Shaping a nanobody against an archaeal FeS cluster biogenesis protein

The surface this nanobody covers, on an archaeal FeS cluster biogenesis domain-containing protein, is made of several beta strands, the side of a helix and a short loop. Every structure and every change in binding described here comes from computation, not measurement.

Target sequence: MVKVSAEAIDFIKDLLDKNEKQGYGIRIYLAGMGCSGPQFGMAFQEGAKDGDNTQQEEGFAFYYDDETKELLDESTVDYIETPSGSGLVVNNPNIKSSCGGCSGCH

Starting nanobody: QLQLVESGGGLVQAGGSLRLSCTASGSAFKMGWFRQGPGKEREFVAVIDILLDKTYYVDSVKGRFTISRDNAKNTLYLQMNSLKSEDTAVYYCAAADNLGPEFSYWGKGTRVTVSS

Modelled complex:
């Protein structure tokens, strides 16, 4: 089960409503492996697919497969803002970048 | 797989204008323009968040550049007015099809040279 911040819940609910995605949830999937561990993507998904884990939240659900479920342990879905935009991220508080950011992670 | 093709770059005198275009092969959640000038790291220029219907600009271009999109053509535009020599760069179109903050698809770039 993945944790989700209050800010991320509010963002997701607003996003679904603004884009006429009532009844949709958010699929969390493994996008790759980085120097700080798994990197996750998130996309809209209408209902669960065969083999999905369903995590019900207030007004929407998260969907993810078993492999992703294992990798989401102790992770949090959070909302961030940057000068070039905003978005959802998956953070694990037990993992830190050795370089204090993106630089040198190769 | 989203493909992006830029056009509209060229040589222009300072104070002049150019309009860049970027045609996408499919739908995206965000699209934007980034640039890399001589000896500099790539920087964000302008972004349109399609899901939020919001635009973002780097401070150095505010009031001079306008980002826009034609949904029917899957085409992103950058109107660049009052161009300065500092705007000389290769301009890249970028797009994202996920809900994260990062861009996953990049065009090959189009060169803009602003002569004084």
């Amino acid at each position: 089960m993945v944790k989700v911040s209050a800010e991320a819940i509010d963002f997701i609910k607003d996003l679904l409503d603004k884009n006429e995605k009532q009844g949709y949830g958010i699929r969390i999937y493994l996008a790759g492996m980085g120097c700080s561990g798994p990197q996750f993507g998130m996309a809209f998904q209408e209902g669960a697919k065969d083999g999905d884990n369903t995590q019900q939240e207030e007004g929407f659900a998260f969907y993810y497969d078993d492999e992703t479920k294992e990798l989401l342990d102790e992770s949090t879905v959070d909302y961030i803002e940057t000068p070039s935009g905003s978005g959802l991220v998956v953070n694990n508080p037990n993992i830190k970048s050795s370089c204090g950011g993106c630089s040198g992670c190769h | 797989q989203l493909q992006l093709v830029e056009s509209g770059g060229g040589l222009v005198q300072a104070g002049g204008s150019l309009r860049l275009s970027c045609t996408a092969s499919g739908s995206a959640f965000k699209m934007g323009w980034f640039r890399q000038g001589p000896g500099k790291e790539r920087e964000f220029v302008a972004v349109i968040d399609i899901l939020l219907d919001k635009t973002y600009y780097v401070d150095s271009v505010k009031g001079r550049f306008t980002i826009s999109r034609d949904n029917a053509k899957n085409t992103l535009y950058l109107q660049m007015n009052s161009l300065k020599s500092e705007d000389t760069a290769v301009y890249y179109c970028a797009a994202a099809d996920n809900l994260g903050p990062e861009f996953s698809y990049w065009g090959k770039g189009t060169r803009v040279t602003v002569s004084s």

Numbering runs sequentially along each chain, with no antibody scheme. At the start, binder Leu51 and Leu52 lie against the target helix, while binder Phe44 and Tyr56 cover the loop around target Ser84. Binder Phe29 and Pro101 rest on the strands, as does binder Leu99, whose backbone hydrogen-bonds to those of target Met42 and Leu88. Each candidate is made from the working design, the best so far, and compared with it.

Q: Does p.Gly100Ser make the nanobody bind more tightly or more loosely?

A: Neither; it is predicted to bind about as well. Like glycine, serine only grazes target Gly87 and Leu88. Nearby, binder Asn98 gains contact with target Gly41, while binder Leu99 loses target Ala43. The mutation is not kept.

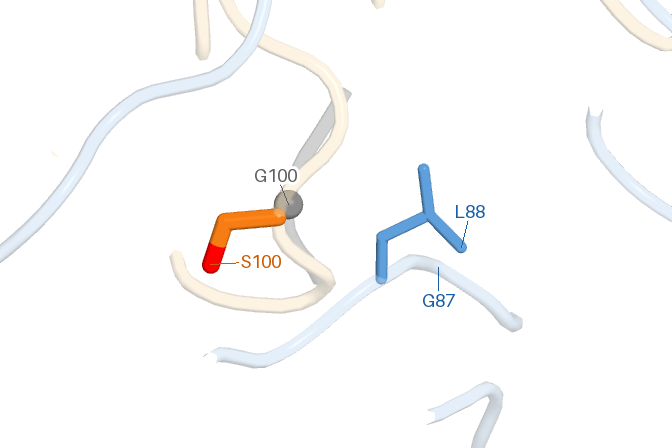
Binder mutation p.Gly100Ser near target Gly87 and Leu88, with the old residue gray, the new one orange and the target blue. In every panel, a dashed line is a polar contact in that particular model; the text follows the consensus of the predictions, so the two can differ.

Q: Should p.Asn98Asp + p.Gly100Arg be avoided?

A: No, the pair boosts predicted binding and enters the working design. Where asparagine only brushes target Tyr29, binder Asp98 hydrogen-bonds to it, and a carboxylate is a good acceptor for a tyrosine hydroxyl. Binder Arg100 settles against target Gly41, which the glycine does not reach. Either mutation, or both, may supply the gain.

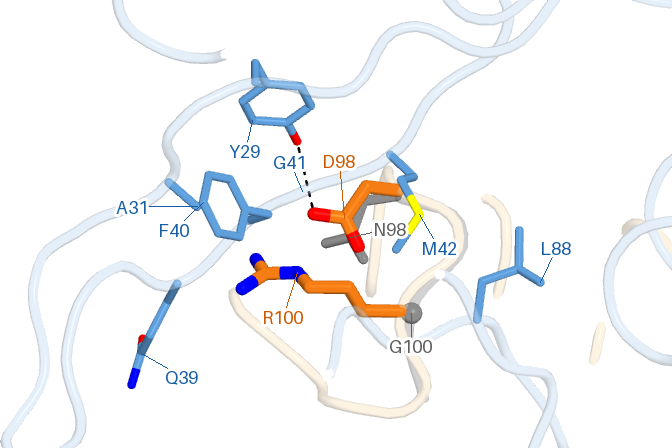
Mutations p.Asn98Asp + p.Gly100Arg with target Tyr29, Gly41 and their neighbours.

Q: Does p.Leu52Asp damage the interface?

A: Yes, modelled binding suffers. Leucine rests on Phe11 and Leu15 of the target helix, whereas aspartate merely skims target Lys18. A short, charged side chain probably makes a poor cover for this greasy patch.

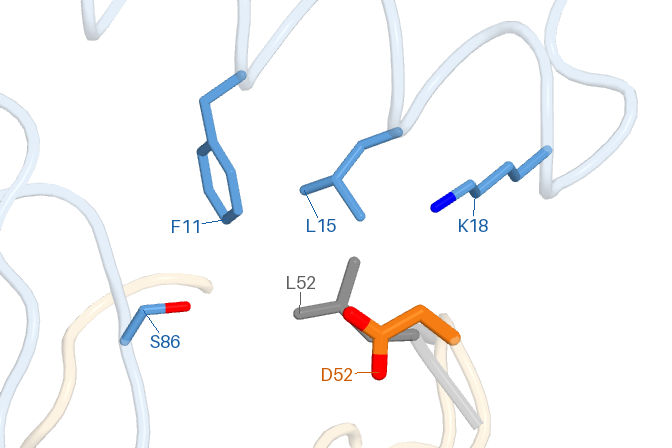
Mutation p.Leu52Asp beside target Phe11, Leu15 and Lys18.

Q: What verdict would you give p.Arg100Ser?

A: Unfavourable; predicted binding goes down. Serine gives up arginine's contact with target Gly41 and has only a faint touch on target Gly87 and Leu88. It may be too small to fill the space.

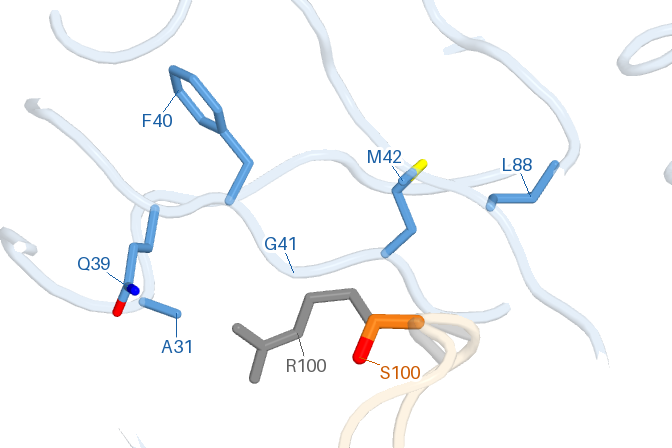
Mutation p.Arg100Ser near target Phe40, Gly41 and Leu88.

Q: Is binding tighter or looser with p.Leu52Tyr + p.Leu99Ile?

A: Far looser, by prediction. Binder Leu52 normally covers target Phe11 and Leu15, and binder Leu99 nestles among target Leu15, Met42, Phe44 and Leu88. This candidate cannot be placed reliably on the target, so its contacts are unknown. Shape may matter as well as hydrophobicity, but neither mutation can be singled out.

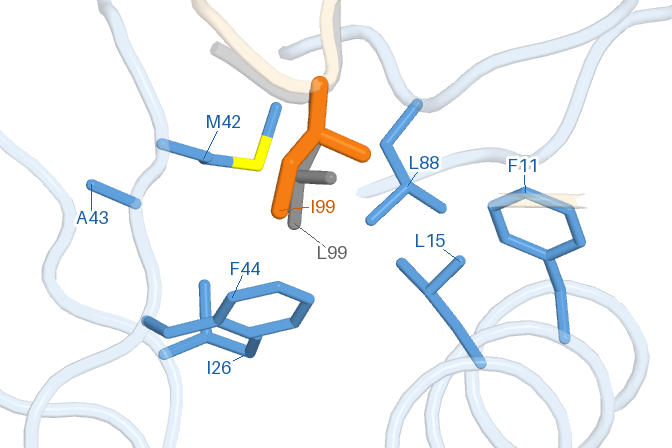
Mutation p.Leu99Ile among target Leu15, Met42, Phe44 and Leu88.

Q: Should we steer clear of p.Asp98Thr?

A: Yes, computed binding drops. Threonine hydrogen-bonds to the backbone of target Met42 in place of aspartate's bond to target Tyr29. The new bond apparently does not make up for losing the old partner or the charge.

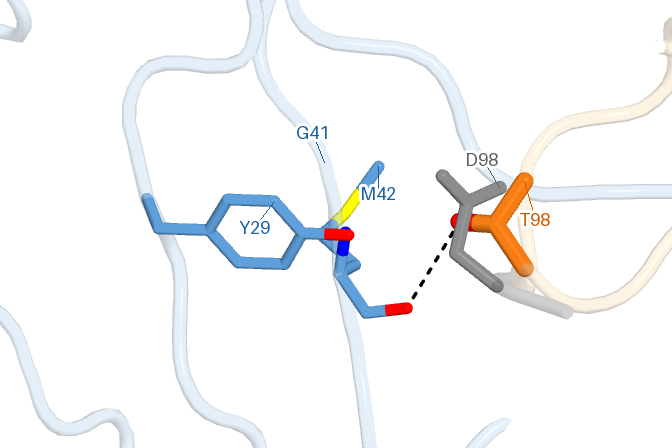
Mutation p.Asp98Thr with target Tyr29, Gly41 and Met42.

Q: Can you tell whether p.Leu99Val + p.Arg100Phe harms the interface?

A: It does; binding is expected to suffer greatly, and no trustworthy pose emerges. Valine shortens the side chain that reaches target Leu15, Met42 and Leu88, while phenylalanine puts a rigid ring where arginine meets target Gly41. This is the second candidate to replace binder Leu99 and fare badly, which suggests that leucine matters, though each carries another mutation.

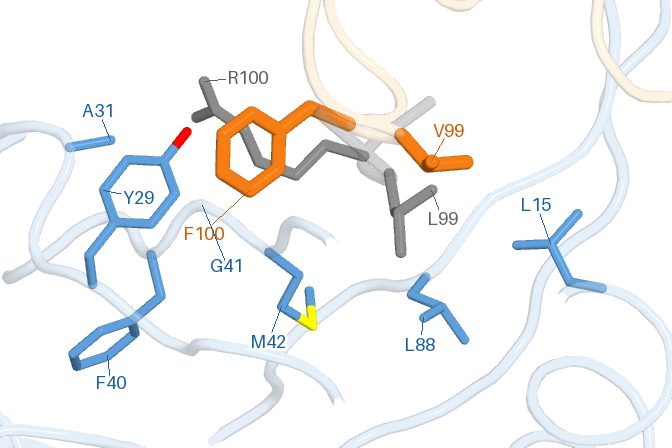
Mutations p.Leu99Val + p.Arg100Phe, laid onto the working design's pose, near target Leu15, Gly41, Met42 and Leu88.

Q: How would you judge p.Lys30Arg + p.Arg100Ser?

A: Unfavourable; modelled binding falls. Binder Lys30 hardly reaches target Ser86, and arginine there finds no lasting partner. Binder Ser100 again lacks the contact with target Gly41, and since that mutation is harmful alone, it could account for the decline.

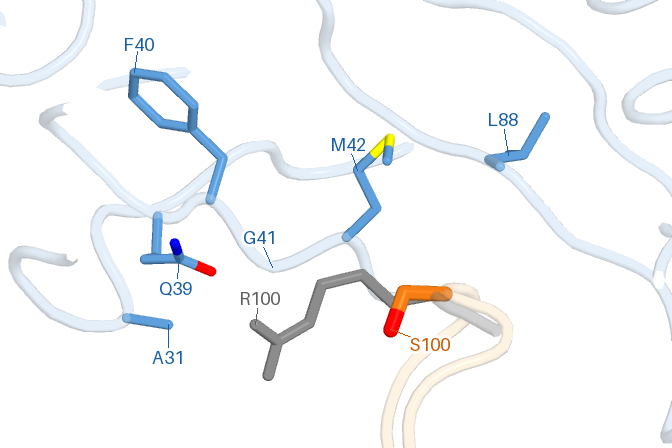
Mutation p.Arg100Ser beside target Gly41, Met42 and Leu88.

Q: Does p.Asp49Pro + p.Asp98Ser tighten or loosen binding?

A: It is predicted to loosen it greatly, leaving the binder's placement uncertain. Binder Asp49 has only a glancing contact with target Ser86, but proline could distort the backbone leading to binder Leu51 and Leu52. The aspartate that bonds to target Tyr29 is also gone, and the effects cannot be separated.

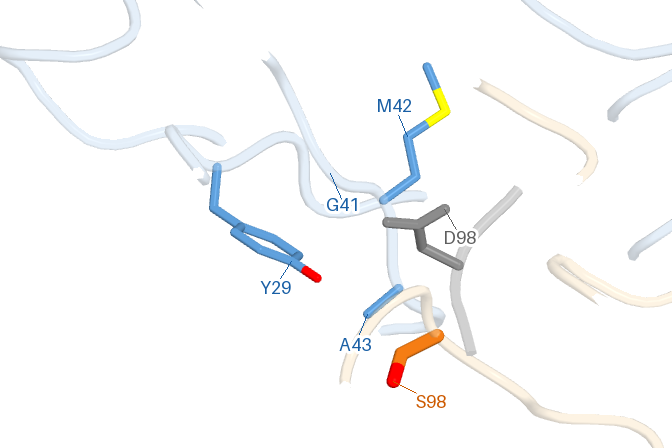
Mutation p.Asp98Ser near target Tyr29, Gly41 and Met42.

Q: Is p.Leu51Trp + p.Tyr56His a pair to avoid?

A: Yes, predicted binding drops sharply. Tryptophan keeps leucine's contacts with target Asn19 and Phe44, including the backbone hydrogen bond to Asn19, but trades target Leu15 for Lys21. Histidine loses tyrosine's hold on target Ser84 and Gly85 and just brushes Pro83. Either loss of packing could contribute.

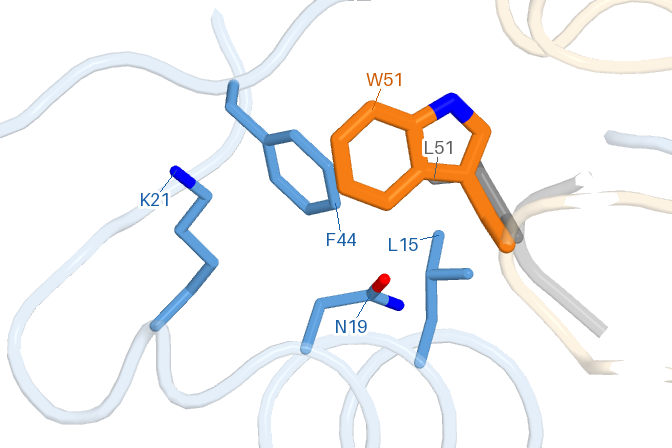
Mutation p.Leu51Trp with target Leu15, Asn19, Lys21 and Phe44.

Q: Does p.Arg100Thr hurt the interface?

A: No, computed binding holds, though the working design keeps arginine. Threonine replaces the firm contact on target Gly41 with light touches on target Phe40, Gly41, Met42, Gly87 and Leu88. A positive charge therefore seems unnecessary, and threonine's extra methyl group may provide bulk that serine lacks.

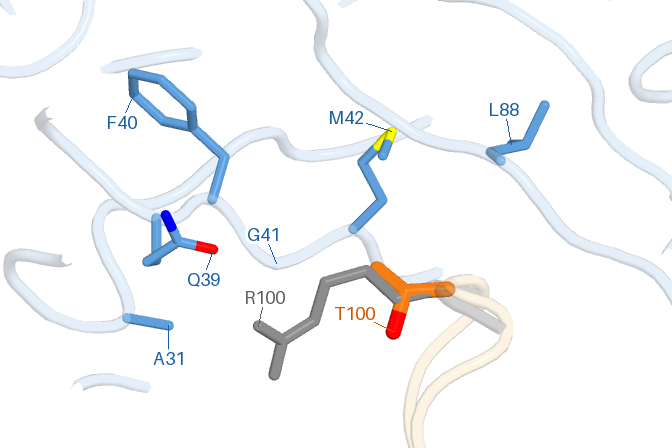
Mutation p.Arg100Thr alongside target Phe40, Gly41, Met42 and Leu88.

Q: What is your verdict on p.Asp98Met?

A: Strongly unfavourable; predicted binding goes far down. Methionine leans on target Ala31 but makes no hydrogen bond to target Tyr29. Elsewhere, binder Phe29 leaves target Phe44, binder Leu51 stops packing against target Asn19, and binder Leu99 loses its backbone bond to target Met42. The longer, nonpolar side chain may be shifting the whole binder.

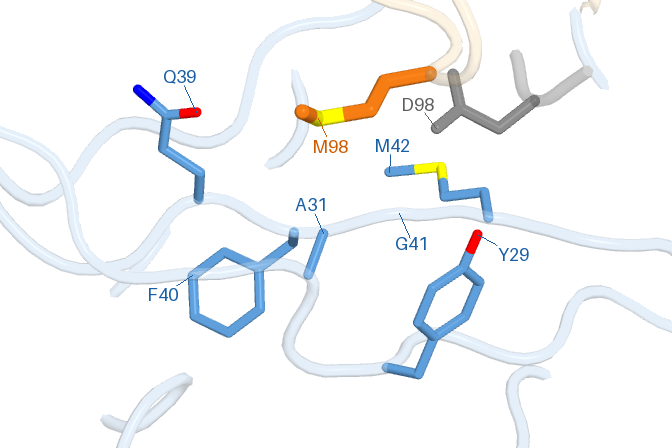
Mutation p.Asp98Met near target Tyr29, Ala31 and Met42.

Q: Would you expect a tighter or looser grip from p.Leu51Asp?

A: The modelled grip is much looser. Leucine fits against target Leu15, Asn19 and Phe44, while aspartate scarcely meets them and loses the backbone hydrogen bond to Asn19. Binder Tyr56 also slips off target Ser84. As at binder position 52, a carboxylate seems ill suited to a largely nonpolar surface.

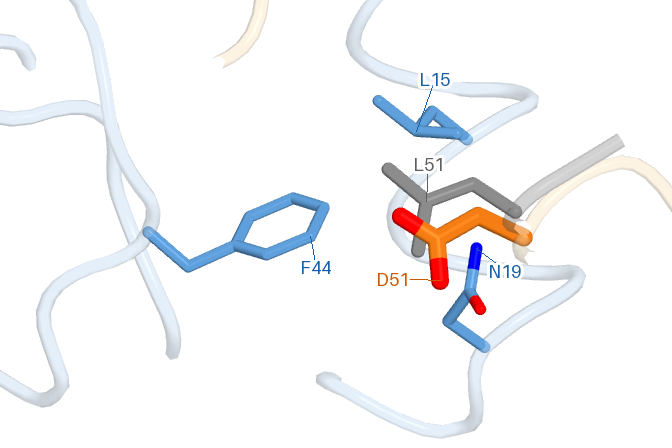
Mutation p.Leu51Asp beside target Leu15, Asn19 and Phe44.

Q: Should p.Pro101Leu be avoided?

A: Yes, binding is predicted to drop. Leucine retains proline's contacts with target Ile80, Gly87 and Val89, and adds target Ser86 and a backbone hydrogen bond with target Leu88. These local contacts do not explain the decline. Binder Leu51 does lose its bond to target Asn19, so perhaps proline's rigidity helps keep the binder aligned.

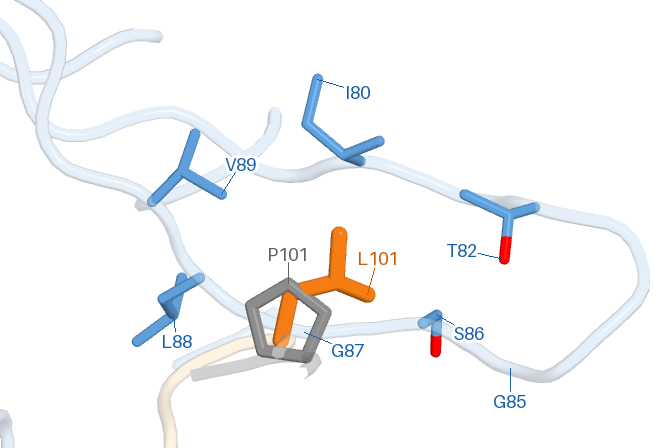
Mutation p.Pro101Leu with target Ile80, Ser86, Gly87, Leu88 and Val89.

Q: Would you say p.Leu52Gly + p.Arg100Glu damages the interface?

A: Yes, modelled binding suffers badly, and the binder has no dependable position on the target. Glycine removes the side chain that covers target Phe11 and Leu15, and may make its loop more flexible. Glutamate reverses the charge where arginine rests on target Gly41. Uncovering the helix is a plausible cost, but the share of each mutation is unknown.

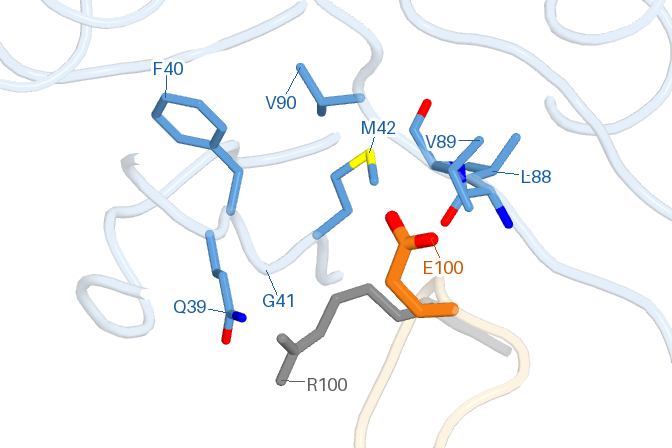
Mutation p.Arg100Glu, laid onto the working design's pose, near target Phe40, Gly41, Met42 and Leu88.

Q: How would you rate p.Tyr56Asn?

A: Neutral; predicted binding is flat. Tyrosine's packing against target Ser84 and Gly85 gives way to a hydrogen bond to the backbone of target Pro83. Binder Lys30, Pro101 and Phe103 pick up target Gly85, Ser86 and Ser84 respectively, which may compensate. Tyrosine stays in the working design.

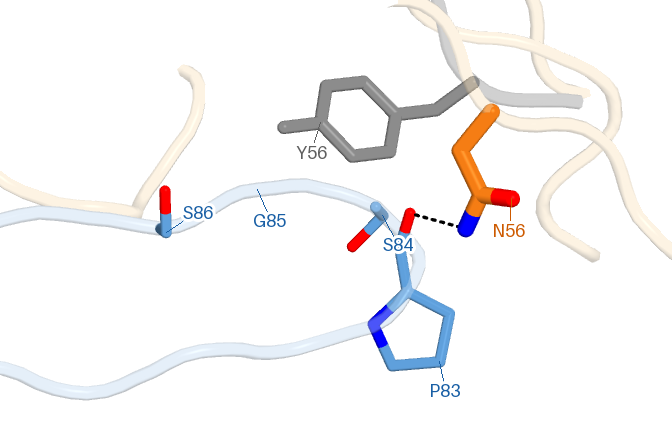
Mutation p.Tyr56Asn beside target Pro83, Ser84, Gly85 and Ser86.

Q: Does the nanobody bind more tightly or more loosely with p.Phe29Tyr?

A: More tightly, by prediction, and the mutation enters the working design. The ring still rests on target Phe44, and tyrosine adds contact with target Ala43 and a hydrogen bond to the backbone of target Phe44. Its hydroxyl probably helps by supplying a polar link without sacrificing the aromatic packing.

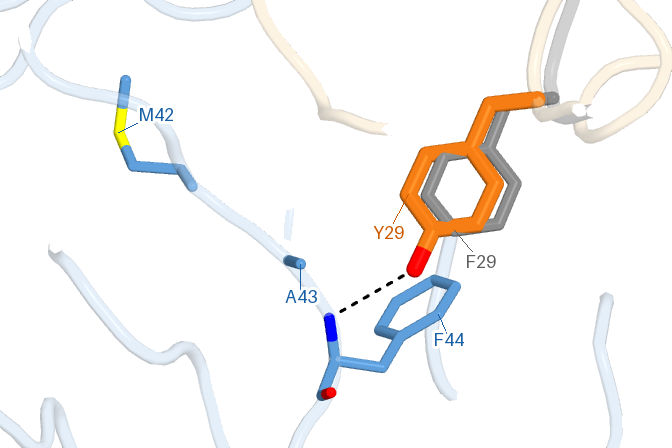
Mutation p.Phe29Tyr with target Met42, Ala43 and Phe44.

The best design overall carries p.Phe29Tyr + p.Asn98Asp + p.Gly100Arg. It is predicted to bind far better than the starting nanobody, and its interface is modelled with confidence.

Final nanobody: QLQLVESGGGLVQAGGSLRLSCTASGSAYKMGWFRQGPGKEREFVAVIDILLDKTYYVDSVKGRFTISRDNAKNTLYLQMNSLKSEDTAVYYCAAADDLRPEFSYWGKGTRVTVSS

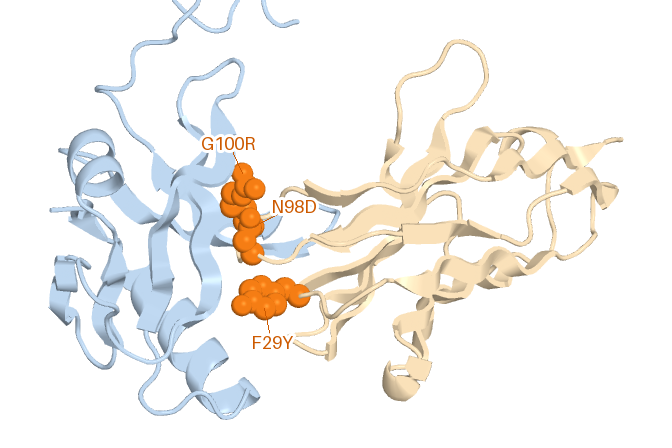
The whole final complex, with the target pale blue, the binder pale orange and the side chains that differ from the start as orange spheres.

Against this target, the predictions favour a hydrophobic centre with well-placed hydrogen bonds around it. Binder Leu51 and Leu52 cover the helix around target Phe11 and Leu15, and aspartate is best avoided at either position. Binder Leu99 reaches target Leu15, Ile26, Met42 and Leu88 and bonds to the strands through its backbone. It looks worth keeping, although it is only ever replaced alongside another mutation.

Around that centre, the predictions favour tyrosine at binder position 29, bonding to the backbone of target Phe44, and aspartate at binder position 98, bonding to target Tyr29, where threonine and methionine both fall short. Proline is preferred to leucine at binder position 101, despite making fewer contacts. There is more freedom at binder position 56, which takes tyrosine or asparagine, and at binder position 100, where arginine or threonine serves but serine does less well.